# Fitting a minibinder to ribosomal protein bL25

How does a small protein grip a surface where greasy side chains lie beside charged ones? It must cover the hydrophobic groups without stranding polar groups away from water or a partner. That is the problem at this site on large ribosomal subunit protein bL25 from Planctomycetota.

Target sequence: MGHETPTIQVAVRERTGTRYAKRLRNSGRLPAVIYGGSGEPTHVSVDALEAVDHLRSGVHVMEVAVEGGSTDTCLVKELQFGYLGDDLVHIDFARVDLDQIVTVNVPVNLTGTAKGTKQDGAMLVVIRSEIEVRCMVKDIPSEITADITEMMEAITIGELALPDGVEALLDPEKHIAHIAIKAEEEVEETDAEALDVDIDETEPEVITEKTEEPQSGGESEG

Starting 64-residue binder: GLRELFEEFKRKLRRIKNPTERRLAAILYKMEFNEYRERRGGDDDDEEVERRFREFMRRIFRRQ

All structures and binding effects here are computed, not measured. Each round makes substitutions in the parent, the best design so far. Residues belong to the binder unless marked as the target's.

## Round 1

Is predicted binding worse after changing L to I at position 13, R to M at 23 and I to N at 27?

Prediction: Yes, it is worse, and the starting design remains the parent.

Position 13 lies in helix 1, the others in helix 2. Neither design can be placed reliably on the target, so contacts cannot explain the difference.

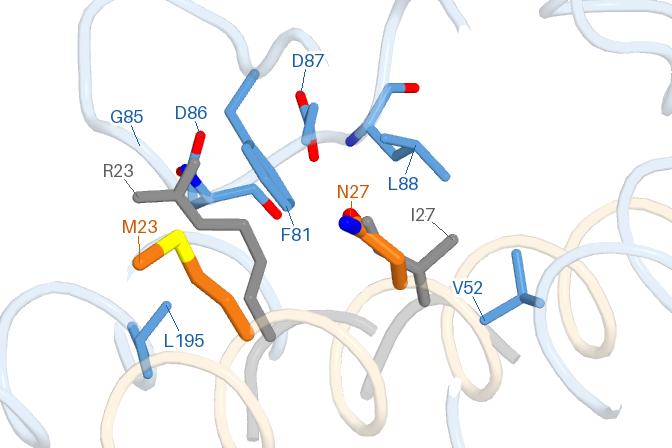
I to N at 27 and R to M at 23, with old side chains gray, new ones orange and target residues, including V52, F81 and D86, blue. In every panel, a dashed line is a polar contact in that particular model; the text counts only contacts that most of the models share.

## Round 2

With E to Q at position 21, does the variant retain, exceed or fall short of the parent's predicted binding?

Prediction: It exceeds it and becomes the parent.

The binder now has a credible pose, with Q21 in helix 2 hydrogen bonding to target R56 and the backbone of target L55. Glutamine's amide can donate a hydrogen bond to a backbone carbonyl, which glutamate's carboxylate cannot. That may explain this single substitution's benefit.

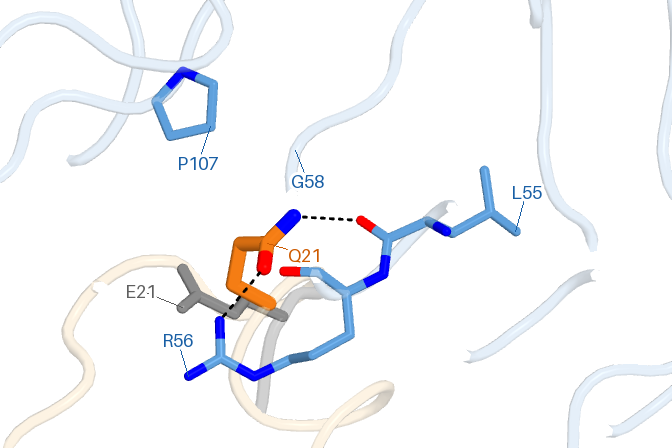
E to Q at 21, with target L55, R56, G58 and P107.

## Round 3

Do E to R at position 7, L to S at 24 and L to F at 28 favor or disfavor modelled binding?

Prediction: They strongly disfavor it, and the parent stays.

In the parent's helix 2, L24 rests against target L55, R56 and F81, and L28 against target V52, D53 and R56. E7 in helix 1 has no stable partner. The variant has no reliable placement: serine may leave a gap, or phenylalanine may crowd its neighbors.

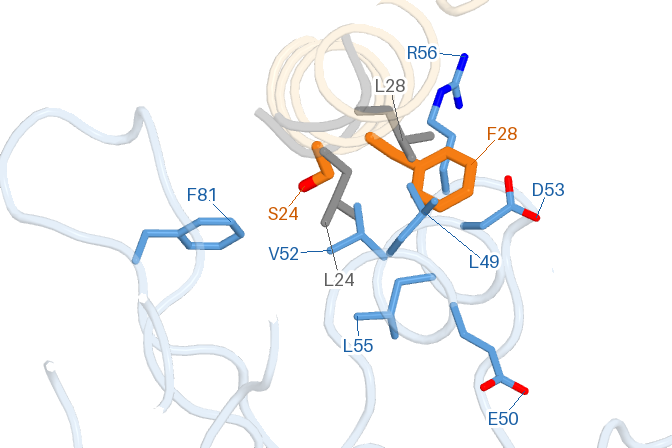
L to F at 28 and L to S at 24, with target V52, L55, R56 and F81.

## Round 4

Is binding expected to worsen with E to Q at position 7, K to A at 10 and L to V at 24?

Prediction: Yes, it worsens, so none is kept.

Positions 7 and 10 make no lasting contact before or after. V24 still meets target L55 and R56 but loses target F81, suggesting that leucine's extra reach matters. The binder also shifts, losing contacts that include Q21's hydrogen bond to the target L55 backbone.

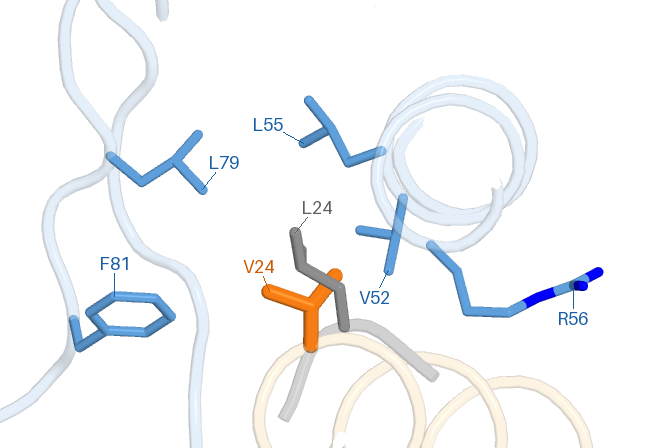
L to V at 24, with target L55, R56 and F81.

## Round 5

With F to R at position 6, K to T at 17 and T to Q at 20, does computed binding match, exceed or trail the parent's?

Prediction: It exceeds it, and all three carry forward.

In the loop before helix 2, K17 touched only target V126. T17 adds target L110 and S129, hydrogen bonding to the former's backbone. In helix 2, the longer Q20 keeps target F81 and reaches target L79. Position 6 stays out of contact. As the pose adjusts, N18 gains a hydrogen bond to target S129, and L24 meets target V52. The credit cannot be divided.

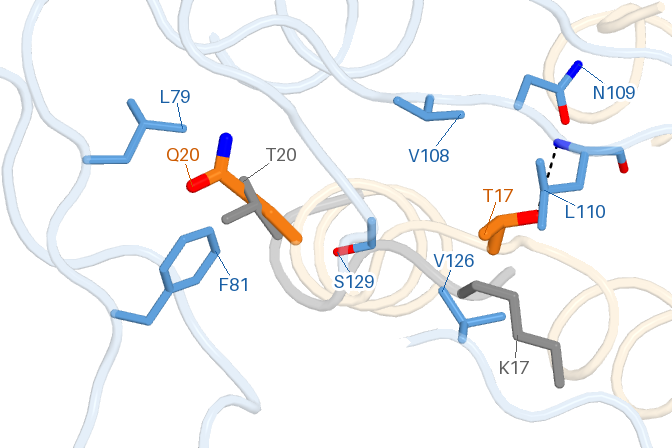
K to T at 17 and T to Q at 20, with target L79, F81, L110 and V126.

## Round 6

Do N to S at position 18, K to R at 30 and R to K at 37 help or hinder predicted binding?

Prediction: Neither, it seems, and the parent stays.

Loop residue N18 hydrogen bonds to target S129, which S18 only grazes. In helix 2, R30 turns a glancing contact with target D86 into a hydrogen bond to its backbone. Position 37 has no steady partner. Loss and gain may cancel, or both may matter little.

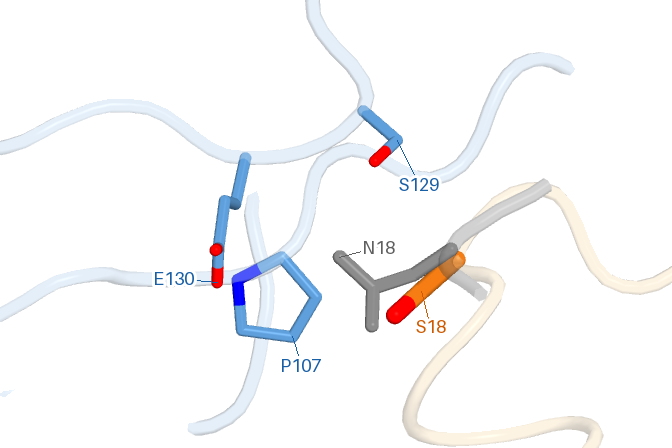
N to S at 18, with target P107, S129 and E130.

## Round 7

Is modelled binding weaker after Q to N at position 20, I to K at 27 and E to I at 32?

Prediction: Yes, far weaker, and the set is dropped.

Along the parent's helix 2, Q20 meets target L79 and F81, E32 meets target L49, and I27 nestles among target V52, F81, D86 and D87. No dependable pose remains. Despite the nearby aspartates, lysine's charge may suit the valine and phenylalanine poorly.

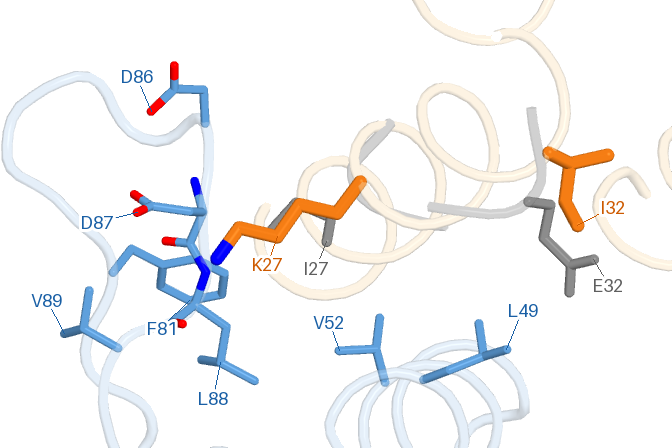
I to K at 27 and E to I at 32, with target L49, V52, F81 and D87.

## Round 8

With I to F at position 16, I to M at 27 and R to M at 59, does the variant keep, surpass or fall short of the parent's expected binding?

Prediction: It falls far short and is discarded.

Its placement becomes uncertain. M59 in helix 3 cannot form R59's salt bridge with target D53, and flexible methionine may fill I27's niche less well. Loop residue I16 only brushed target R56, though a ring there could also interfere.

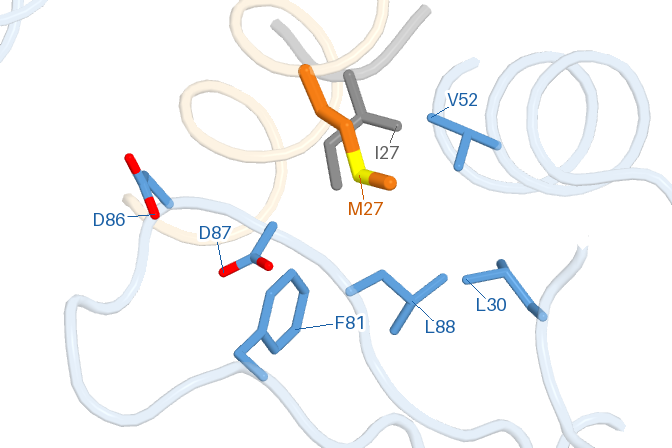
I to M at 27, with target V52, F81, D86 and D87.

## Round 9

Do A to L at position 25, I to E at 27 and R to E at 63 favor or disfavor computed binding?

Prediction: They disfavor it heavily, leaving the parent unchanged.

No trustworthy pose emerges. E27 would bring negative charge toward target D86 and D87, while E63 in the tail would forfeit a salt bridge with target E143. In helix 2, A25 skims target R56, where leucine may not fit.

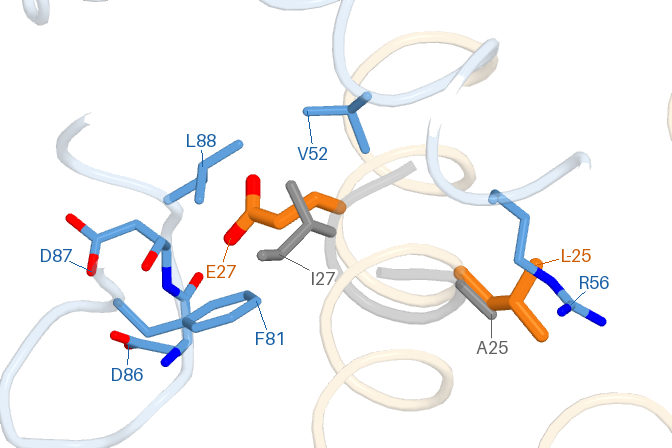
I to E at 27 and A to L at 25, with target R56, F81, D86 and D87.

## Round 10

Does predicted binding suffer with I to W at position 27, L to Y at 28 and I to W at 60?

Prediction: Yes, severely, so the parent stands.

I27 and L28 both lean on target V52, and the backbone of I60 in helix 3 hydrogen bonds to target R56. With aromatic rings at these positions, the binder has no clear placement, perhaps because they are too bulky.

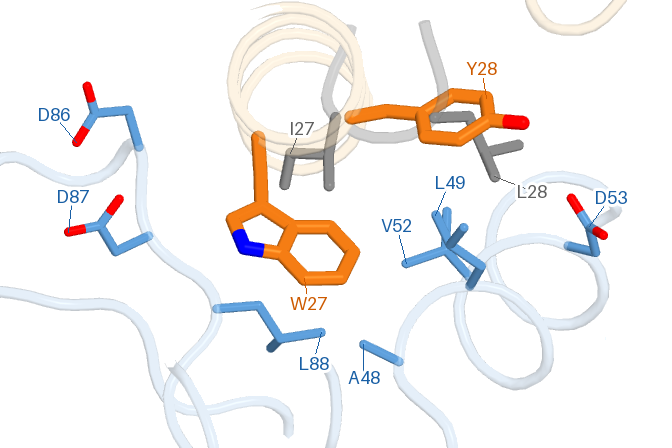
I to W at 27 and L to Y at 28, with target V52, D53 and D87.

## Round 11

After N to Q at position 18, K to F at 30 and F to L at 61, is modelled binding level with, above or below the parent's?

Prediction: It is far below, and none is retained.

Q18 still touches target P107 and S129 but loses the hydrogen bonds to the latter. F30 loses a faint contact with target D86, while position 61 in helix 3 still grazes target R56. The binder shifts, and T17 no longer rests against target L110 and V126. A loosened loop may account for part of the drop.

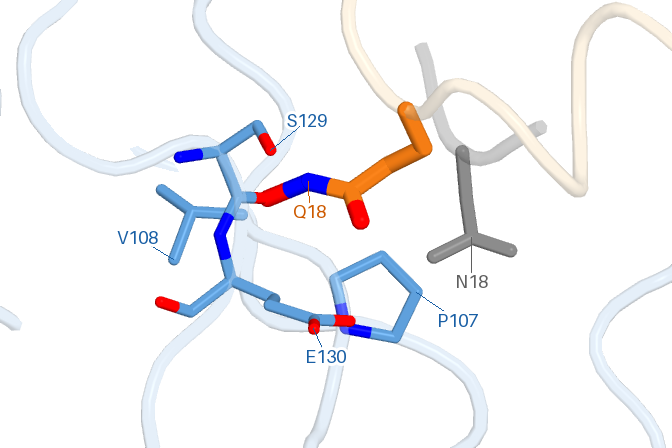
N to Q at 18, with target P107, V108, S129 and E130.

## Round 12

Do L to P at position 24, K to Y at 30 and R to D at 63 help or hinder expected binding?

Prediction: They hinder it greatly, and the parent stays.

The variant cannot be placed with confidence. Proline probably distorts helix 2 just where L24 meets target V52, L55, R56 and F81. D63 cannot pair with target E143, and Y30 removes a positive charge near target D86.

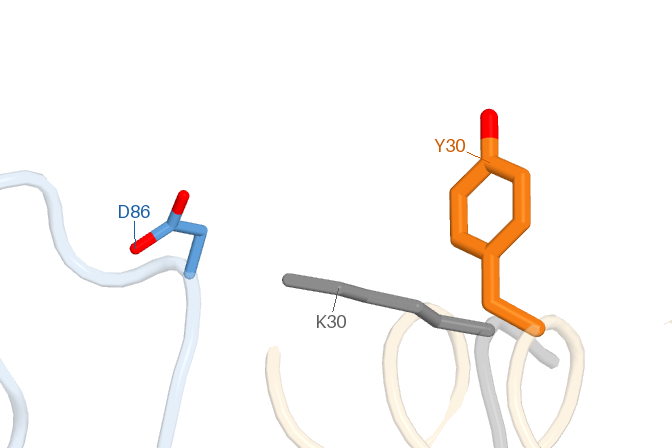
K to Y at 30, with target D86.

## Round 13

Is computed binding poorer with T to M at position 17, L to M at 28 and E to F at 32?

Prediction: Yes, it is poorer, so these are left behind.

M17 still touches target L110 and V126 but loses threonine's hydrogen bond to the target backbone. M28 adds target L49 to leucine's contacts, while F32 loses it. The pose moves and Q21's hydrogen bonds disappear, suggesting that the new packing does not repay the lost polar contacts.

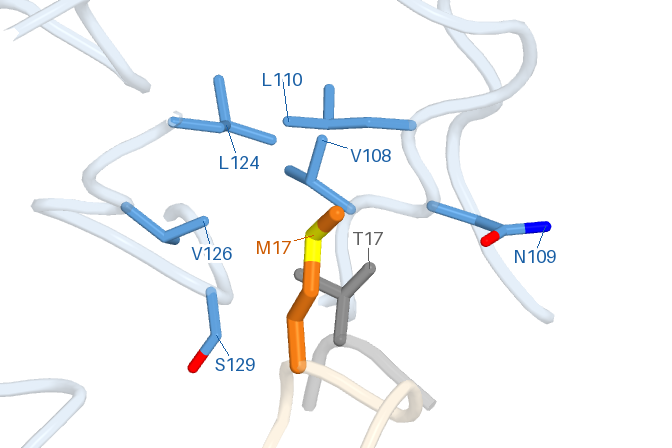
T to M at 17, with target L110, V126 and S129.

## Round 14

With R to K at position 15, N to S at 18 and R to N at 63, does the variant retain, exceed or fall short of the parent's predicted binding?

Prediction: It exceeds it and becomes the parent.

Position 15 in helix 1 remains without a partner, S18 gives up hydrogen bonds to target S129, and a shift takes R23 off target G85. R63 paired with target E143 but sat near the positive target R56, whereas N63 just brushes target S57 and E143. Relief of that repulsion may explain the gain. Acidic residues at 63 would relieve it too, but they came alongside substitutions at 24 or 27.

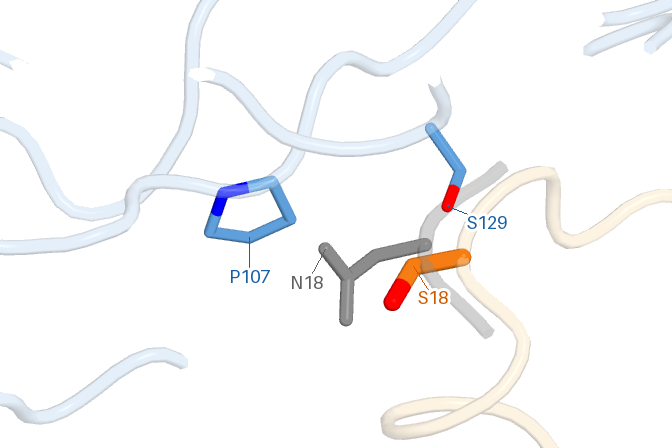
N to S at 18, with target P107 and S129.

## Round 15

Do Y to F at position 29, R to K at 37 and I to A at 60 favor or disfavor modelled binding?

Prediction: They favor it, and all three are kept.

Positions 29 and 37 in helix 2 have no steady target contact either way. A60 gives up isoleucine's packing against target R56 but keeps its backbone hydrogen bond. The binder resettles: A25 meets target R56, M31 meets target V52 and R62 hydrogen bonds to the target D53 backbone, while L24 leaves target V52 and I27 leaves target L88. The smaller alanine may permit this movement, though its effect is not isolated.

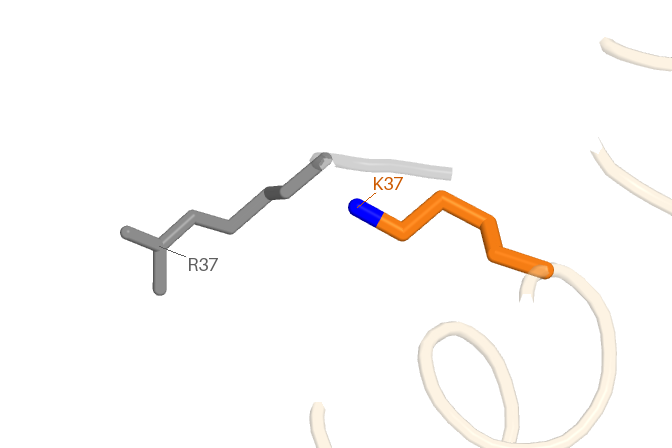
R to K at 37, with no target residue close enough to show.

## What this target wants

The round 15 design is the best overall, with a confidently modelled interface and far better predicted binding than the start.

Final sequence: GLRELREEFKRKLRKITSPQQRRLAAILFKMEFNEYKERRGGDDDDEEVERRFREFMRRAFRNQ

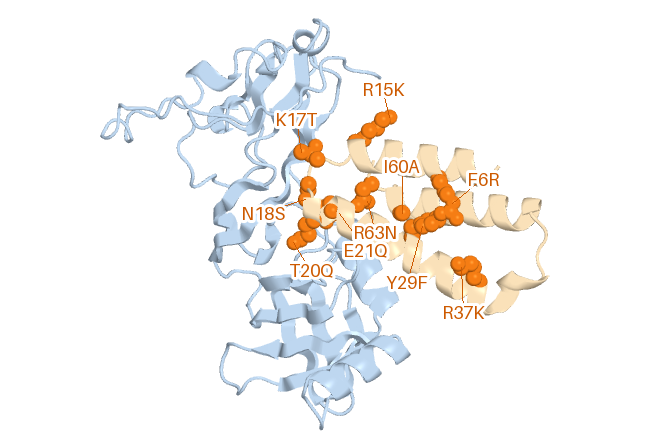
The whole final complex, with the target pale blue, the binder pale orange and side chains that differ from the start as orange spheres.

The predictions favor a core of medium-sized aliphatic side chains on helix 2: L24, I27 and L28, joined by M31, covering the patch around target V52, L55 and F81. Every variant altered at 24, 27 or 28 fares worse, although each carries other substitutions too.

Around that core they favor neutral polar residues. Q21, which bonds to target L55 and R56, has the clearest support. T17 bonds to the target L110 backbone, and Q20 reaches target L79 and F81. Toward the tail, the preferred design pairs R59 and R62 with target D53 and places a small A60 and an uncharged N63 beside target R56.

The predictions argue against shorter side chains or proline at 24, charge at 27, aromatic bulk at 27 and 28, and substitutions that cost T17 or Q21 their hold on the target.